Side-chain swaps in a minibinder directed at YciE

The target is YciE, a ferritin-like metal-binding protein from Natrialbaceae.

Target sequence: MTIESERQLFERKLEEYYGVQNALDDLQPELASNATDQDVADFFASHHEATRAQRDRAEDVFDAINAEPSGRDPATLEGILEVHEAVVADIERSDLADFETTETGKAVERLEITQLEALLVLADRIDLDADGTDALEQNKLEAEDGLETLRDLSESY

The site is a helical, strongly acidic surface, and the binder is a 66-residue minibinder that meets it with two helices.

Starting binder sequence: GLTLDELQALRRDLMDAYMPVRDLSEAVDDSDLSDEEKAALKAAYKPIKSGFFSLIRKVDKAIAAQ

Structure prediction before any mutation:
């Protein structure tokens, strides 16, 4: 599909964001299960629930633009995870692996924030309704909260 | 206009004011109120949260313009 308008670009970026959220639904329980630091495990377990709520809010944004929810393959997230898996495979100390996992989590939150910032800029240009714009803003504030929590965990090492 | 430091402080103050409202709104879900009472309270919190989102977005736009 050729992208010729702000509306079409918004939809493409929403599909990319939704694809990231779908992939995180599978990933976060796995990260929680693999962590040996309980605070790290607890973060990913609780963030899994927040991610499901964020995905539901993204579906409301699709409804606001009269589109069916659809996710694209999250190539950037897949690249982040490929590096994460390669690095962790070479780490022998579990505390150092937990640190690497918090760093990967920070990269993922920053990806989401970048995506949501672009969506919010485009939302203004297409006059997205307040409910849809509020949904995107809430998702962004939650991602920022997650990033801040992961920064605190990283600094404890 | 406000300086970058003043805008960042304002953003922090807005977040500090918003988070108790978010927490109260989420506590409604965990309460033993009826479904009708929960829906009414969440509907009352919705415009309050929307006001904070609008203000935070305005501050973020001002920060980005720096």
């Amino acid at each position: 599909m050729t992208i010729e308008s702000e509306r079409q670009l918004f939809e493409r970026k929403l599909e990319e964001y939704y694809g990231v959220q779908n992939a995180l639904d599978d990933l976060q329980p796995e990260l929680a299960s693999n962590a040996t630091d309980q605070d790290v495990a607890d973060f990913f377990a609780s963030h899994h629930e927040a991610t499901r709520a964020q995905r539901d809010r993204a579906e409301d944004v699709f409804d606001a633009i009269n589109a069916e929810p659809s996710g694209r393959d999250p190539a950037t997230l897949e690249g982040i995870l490929e590096v994460h898996e390669a690095v962790v495979a070479d780490i022998e100390r579990s505390d150092l692996a937990d640190f690497e996992t918090t760093e990967t989590g920070k990269a993922v939150e920053r990806l989401e924030i970048t995506q949501l910032e672009a969506l919010l800029v485009l939302a203004d240009r297409i006059d997205l309704d307040a409910d849809g714009t509020d949904a995107l803003e809430q998702n962004k504030l939650e991602a920022e909260d997650g990033l801040e929590t992961l920064r605190d965990l990283s600094e404890s090492y | 206009g406000l300086t970058l430091d003043e805008l960042q402080a304002l953003r922090r103050d807005l977040m500090d004011a918003y988070m108790p409202v978010r927490d109260l709104s989420e506590a409604v879900d965990d309460s033993d109120l009826s479904d009708e009472e929960k829906a009414a309270l969440k509907a009352a919190y919705k415009p309050i949260k929307s006001g904070f989102f609008s203000l935070i977005r305005k501050v973020d736009k001002a920060i980005a313009a720096q």

Initially, binder Met15 and Tyr18 (helix 1) and Phe53 and Ile56 (helix 2) gather around target Leu141, while basic side chains pair with nearby carboxylates. All structures and outcomes here are computed predictions, and none comes from a laboratory measurement. Each step modifies the parent, meaning the best design so far. Residues numbered above 100 belong to the target; all others are the binder's unless marked.

Step 1. Met15Lys/Ala44Glu appears beneficial to predicted binding. Lys15 keeps methionine's contact with Leu141 and adds salt bridges to Glu144 and Asp145, and Arg22 also pairs with Asp145. Position 44, in helix 2, makes no lasting contact either way, so lysine's aliphatic stem and charged tip probably explain the gain. Both swaps are carried forward.

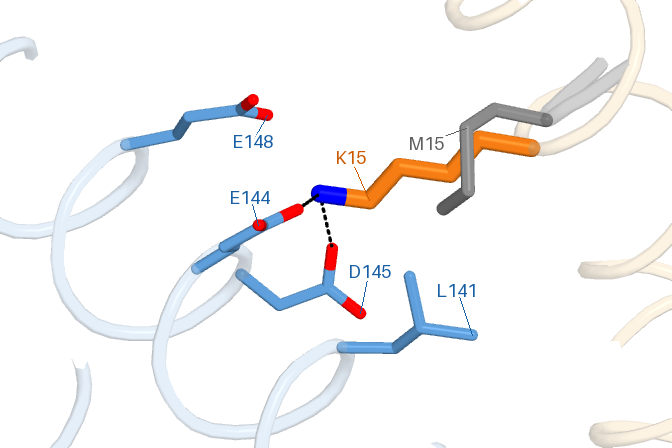
Met15Lys beside target Leu141, Glu144, Asp145 and Glu148, with the old side chain gray, the new one orange and target residues blue. In every panel, a dashed line is a polar contact in that particular model; the text goes by what most predictions agree on, which may be fewer bonds.

Step 2. Glu26Tyr/Phe53Ile brings a large predicted loss in complex formation. In the parent, Glu26 of helix 1 lies near the like-charged Glu142, and Phe53 rests across Asp134, Glu137, Gln138 and Leu141. The variant has no reliable placement, but shorter, branched isoleucine may cover that patch poorly.

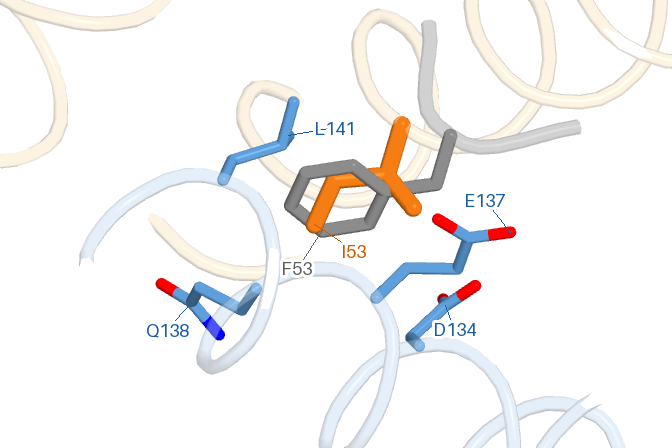
Phe53Ile with target Asp134, Glu137, Gln138 and Leu141.

Step 3. Introducing Met19Ala/Lys49Gln leaves predicted affinity about the same. Ala19 gives up methionine's contact with Asp145, and position 49 only grazes Gln138 as either residue. Both seem peripheral, and the parent stays.

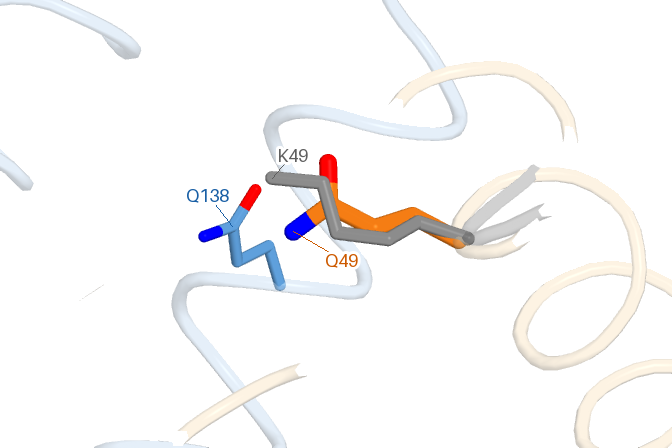
Lys49Gln near target Gln138.

Step 4. Thr3Ser/Phe53Gln is likely very detrimental to binding relative to the parent, and the modelled arrangement becomes uncertain. Thr3 lies in a loop without persistent target contact, so suspicion falls on polar glutamine replacing the ring beside Leu141.

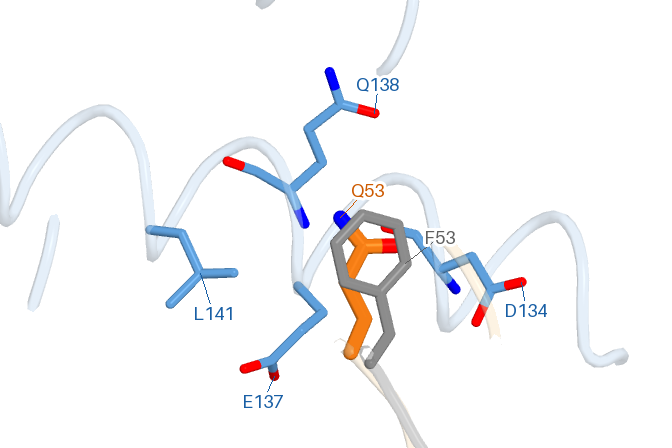
Phe53Gln, superimposed on the parent's pose, with target Asp134, Glu137, Gln138 and Leu141.

Step 5. After Lys46Ile/Phe53Tyr/Lys61Gln, predicted affinity is far lower, with no dependable binding geometry. Helix 2 loses the lysines that paired with Asp131 and Asp124, and its central ring acquires a hydroxyl. These effects cannot be separated.

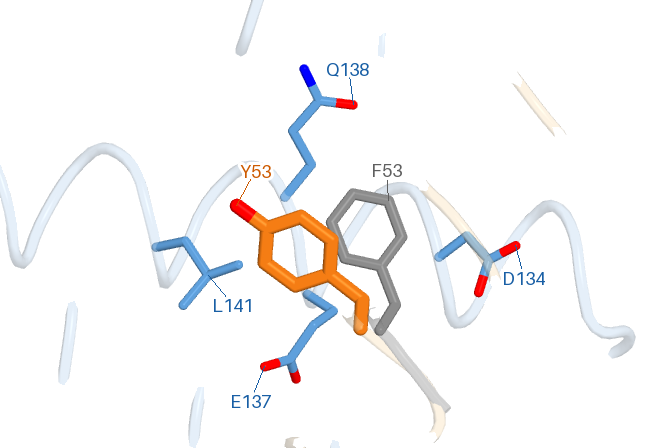
Phe53Tyr, overlaid on the parent's pose, with target Asp134, Glu137, Gln138 and Leu141.

Step 6. Glu26Ile/Phe53Met/Arg57Tyr appears strongly detrimental to predicted binding. The parent's Arg57 lies against Thr133 amid acidic residues, where losing a positive charge could be costly. Phe53 and Glu26 change too, and the variant cannot be placed with confidence, so the cause is unresolved.

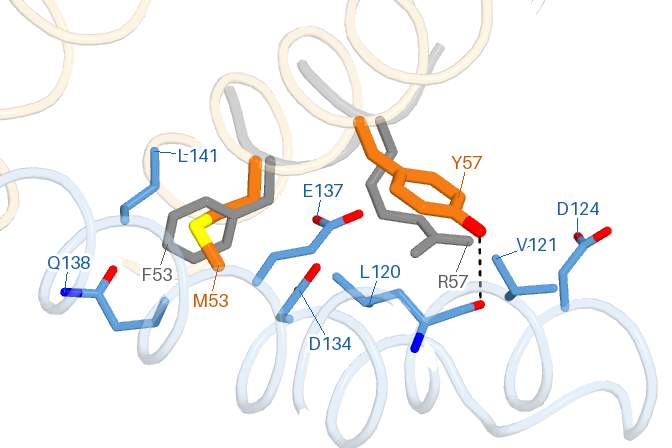
Arg57Tyr and Phe53Met with target residues including Asp124, Asp134, Glu137 and Leu141.

Step 7. For Arg22Met/Phe53Glu, the predicted consequence is a large loss, and no convincing complex emerges. Methionine cannot keep Arg22's salt bridge to Asp145, while Glu53 would bring negative charge up to Asp134 and Glu137.

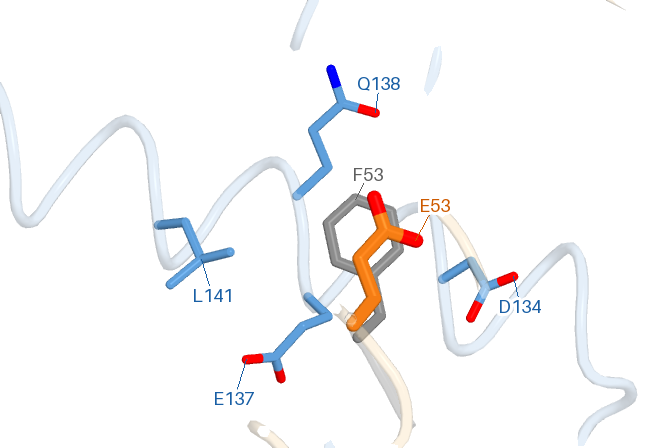
Phe53Glu, laid onto the parent's pose, with target Asp134, Glu137, Gln138 and Leu141.

Step 8. Introducing Arg11Ser/Met19Phe sharply lowers predicted affinity and leaves the docking uncertain. Serine cannot reproduce the salt bridge from Arg11, in helix 1, to Glu144. A rigid ring at position 19 may also fit poorly where methionine meets Asp145.

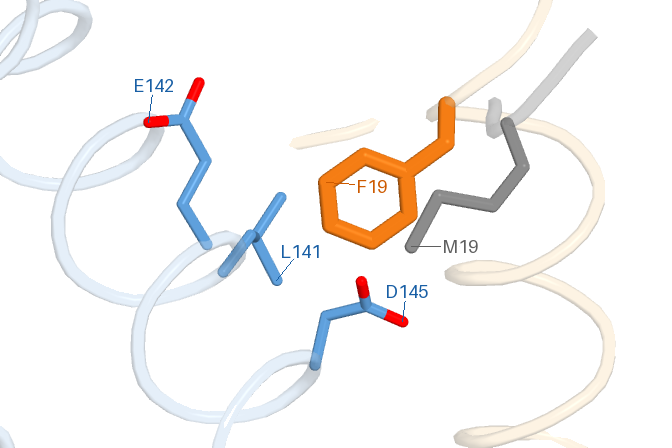
Met19Phe with target Leu141, Glu142 and Asp145.

Step 9. Lys46Gly/Lys49Glu is predicted to bind far worse than the parent. The salt bridge to Asp131 and the faint contact with Gln138 both disappear. Since position 49 tolerated glutamine, likelier causes are the lost bridge, glycine's weak helix propensity and the added negative charge.

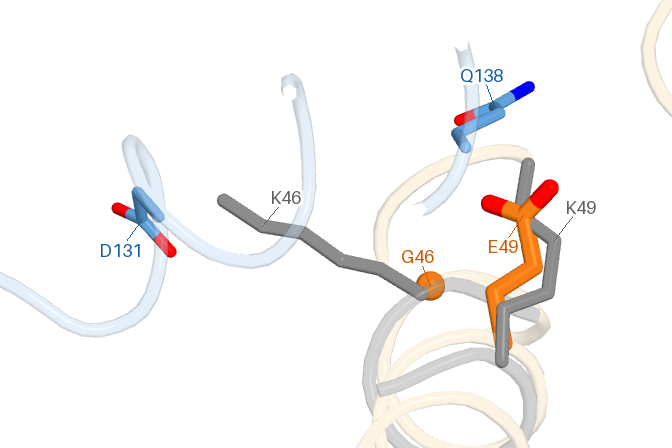
Lys46Gly and Lys49Glu with target Asp131 and Gln138.

Step 10. After Arg11Glu/Lys15Glu, computed affinity is much lower, and the binder finds no credible pose. Side chains that paired with Glu144 and Asp145 now share their charge, presumably turning attraction into repulsion.

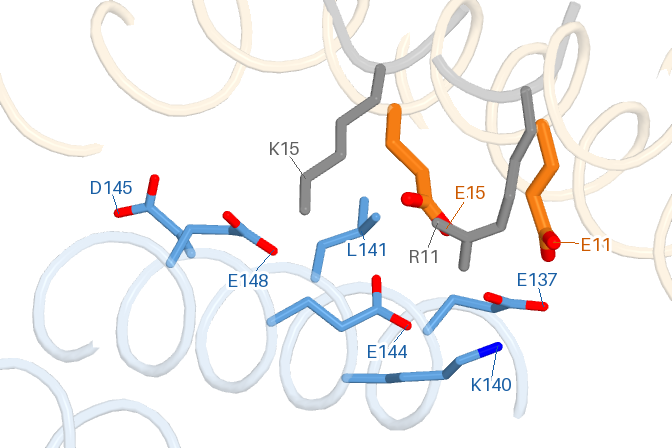
Lys15Glu and Arg11Glu with target residues including Leu141, Glu144, Asp145 and Glu148.

Step 11. Arg11Lys/Lys15Tyr appears detrimental to predicted binding. Lys11 still pairs with Glu144, and Tyr15 lies against Leu141 and Asp145 but cannot form lysine's salt bridges. Arg12 replaces Arg22 as Asp145's partner, Tyr18 leaves Leu141, and Asp60 nears the like-charged Glu144. Packing at position 15 seems an inadequate substitute for charge.

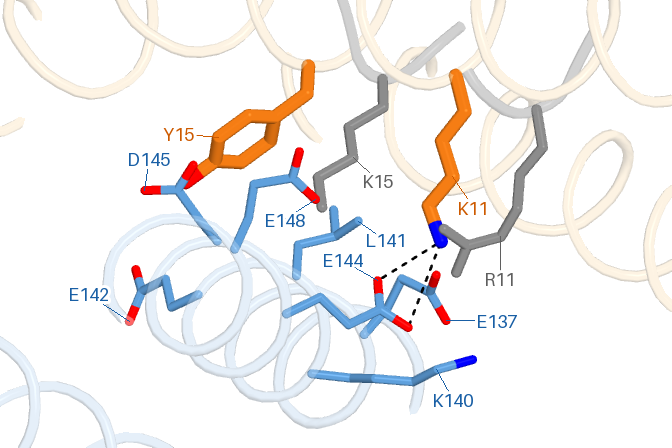
Lys15Tyr and Arg11Lys with target residues including Leu141, Glu144 and Asp145.

Step 12. Glu26Tyr/Lys49Met/Ser50His yields a predicted gain in complex formation. Tyr26 replaces a like-charge encounter with packing against Glu142, and hydrogen-bonds to both Glu142 and the target's Arg57. His50 keeps serine's hydrogen bond to Asp134 and adds packing there, Arg22 settles against Glu142, and Met49 merely brushes Gln138. All three swaps are retained. Tyr26's presence here points to Ile53 as the likely liability in step 2.

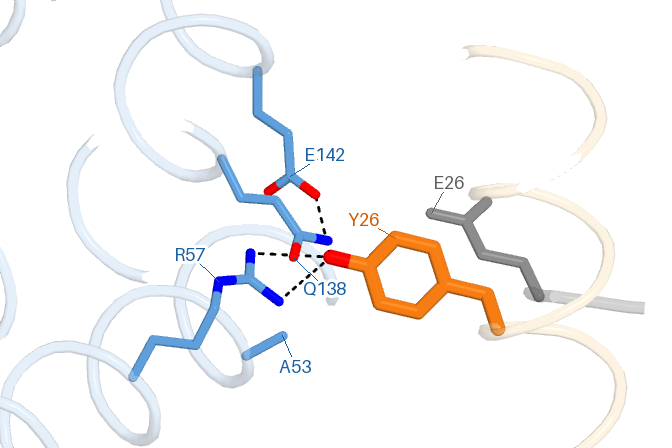
Glu26Tyr with target Ala53, Arg57, Gln138 and Glu142.

Step 13. Introducing Arg11Gln/Lys15Arg greatly lowers predicted affinity. Gln11 loses hold of Glu144, while Arg15 keeps Leu141 and Glu144 but not Asp145. A positive charge at position 15 apparently cannot support this region alone.

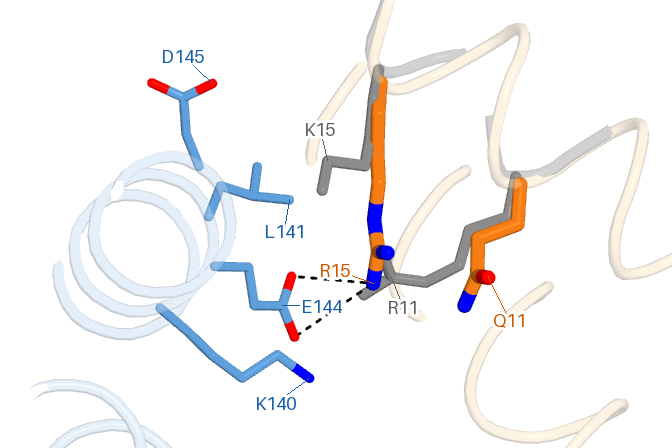
Lys15Arg and Arg11Gln with target Lys140, Leu141, Glu144 and Asp145.

Step 14. Phe53Met/Lys61Leu is likely neutral for binding, by prediction, and the parent stays. Met53 still covers Asp134, Glu137 and Gln138, though not Leu141. Leu61 forfeits the Asp124 salt bridge, while Arg22 trades packing on Glu142 for ion pairing. In this background, neither the ring nor Lys61 seems essential.

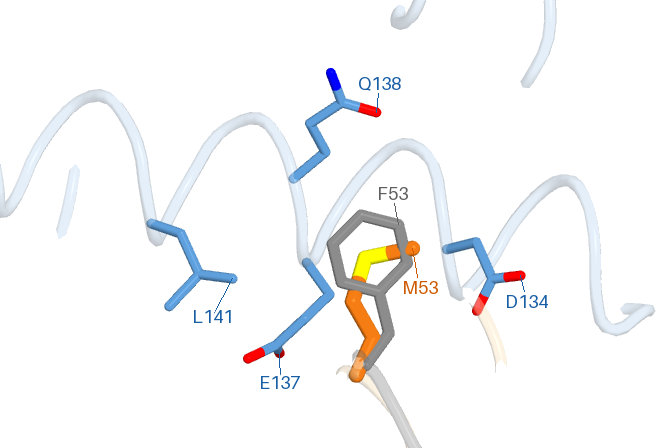
Phe53Met with target Asp134, Glu137, Gln138 and Leu141.

Step 15. After Tyr18Phe/His50Ser/Phe53Pro, predicted affinity is far lower. Phe18 keeps Leu141 and adds Gln138, but Ser50 loses Asp134, Pro53 reaches only Asp134 and Glu137, and Lys46 parts from Asp131. Proline may distort helix 2, outweighing the new contacts along helix 1.

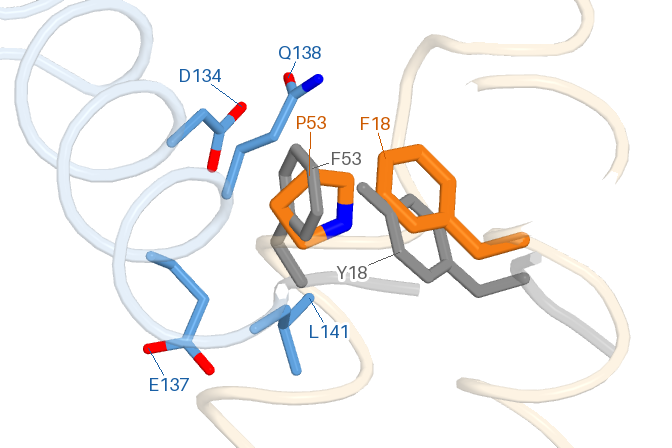
Phe53Pro and Tyr18Phe with target Asp134, Glu137, Gln138 and Leu141.

Step 16. Lys46Gln/Ile56Val appears highly detrimental to modelled binding. Gln46 drops the Asp131 salt bridge, and the shorter Val56 scarcely reaches Leu141 or Glu137. Arg22 and Tyr26 also stop packing against Glu142, and Tyr26 loses its hydrogen bond to target Arg57, suggesting that small changes in helix 2 loosen helix 1.

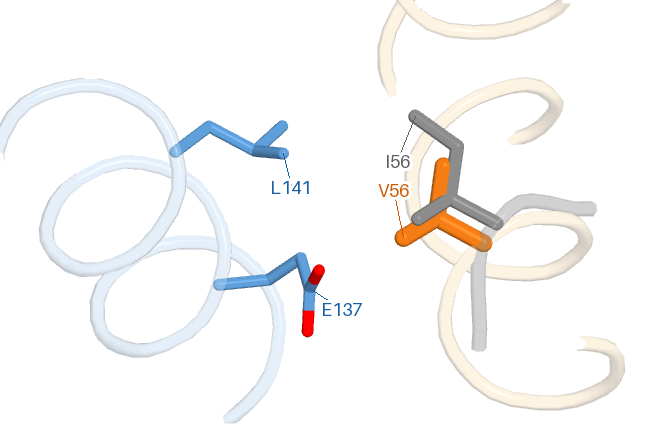
Ile56Val with target Glu137 and Leu141.

Step 17. With Arg12Glu/Arg22Asn, complex formation shows a predicted gain. Asn22 surrenders the Asp145 salt bridge but hydrogen-bonds to Gln138 and Glu142 and keeps its packing on Glu142, while Tyr26 gains contact with target Ala50. The shorter amide may let helix 1 seat more closely. Position 12, previously without steady contact, now sits near the like-charged Glu148, which does not explain the improvement. Both swaps are kept.

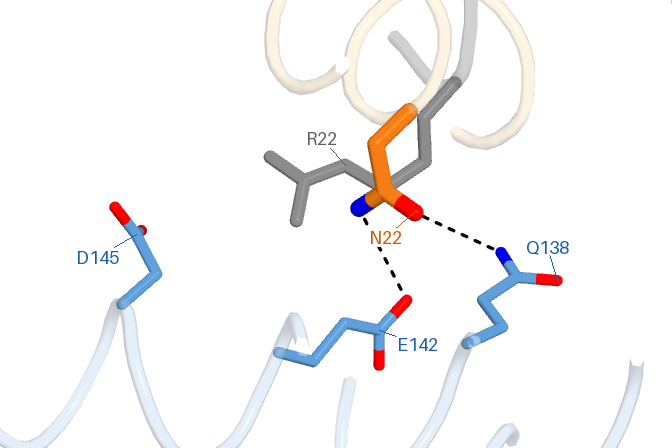
Arg22Asn with target Gln138, Glu142 and Asp145.

The step 17 design is the best overall, with a confidently modelled interface and predicted binding far better than the starting binder's. It carries Arg12Glu/Met15Lys/Arg22Asn/Glu26Tyr/Ala44Glu/Lys49Met/Ser50His.

Final binder sequence: GLTLDELQALREDLKDAYMPVNDLSYAVDDSDLSDEEKAALKAEYKPIMHGFFSLIRKVDKAIAAQ

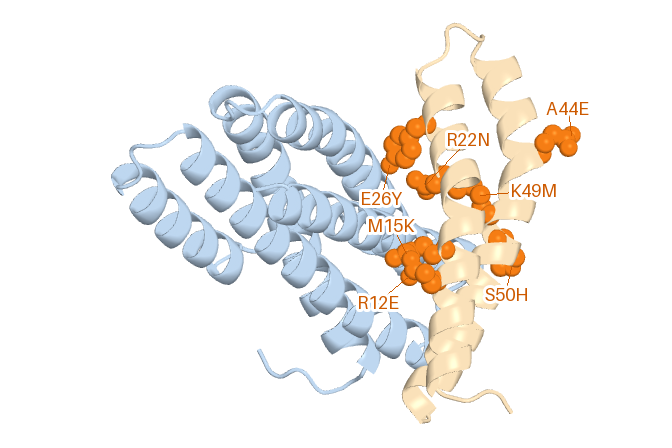
The whole final complex, with the target pale blue, the binder pale orange and side chains that differ from the start as orange spheres.

The predictions favor a hydrophobic center around target Leu141, supplied by binder Tyr18, Phe53, Ile56 and the stem of Lys15. Position 53 suits phenylalanine, with methionine tolerated in one background; designs with branched, polar, acidic or proline replacements fare poorly. Around this center, they favor positive charge where it meets a carboxylate: Arg11 at Glu144, Lys15 at Glu144 and finally Glu148, and Lys46 at Asp131. Toward Gln138, Glu142 and Asp134, they favor neutral side chains that both pack and hydrogen-bond, namely Asn22, Tyr26 and His50, with the tyrosine also reaching target Ala50, Ala53 and Arg57.

Positions 49 and 61 look more permissive, and extra positive charge is not always preferred, as step 17 shows. Changes to avoid are removing or reversing the charge at 11, 15 or 46, shortening Ile56, and putting helix-breaking residues in helix 2. Because every swap comes with others, these preferences for single positions remain inferences.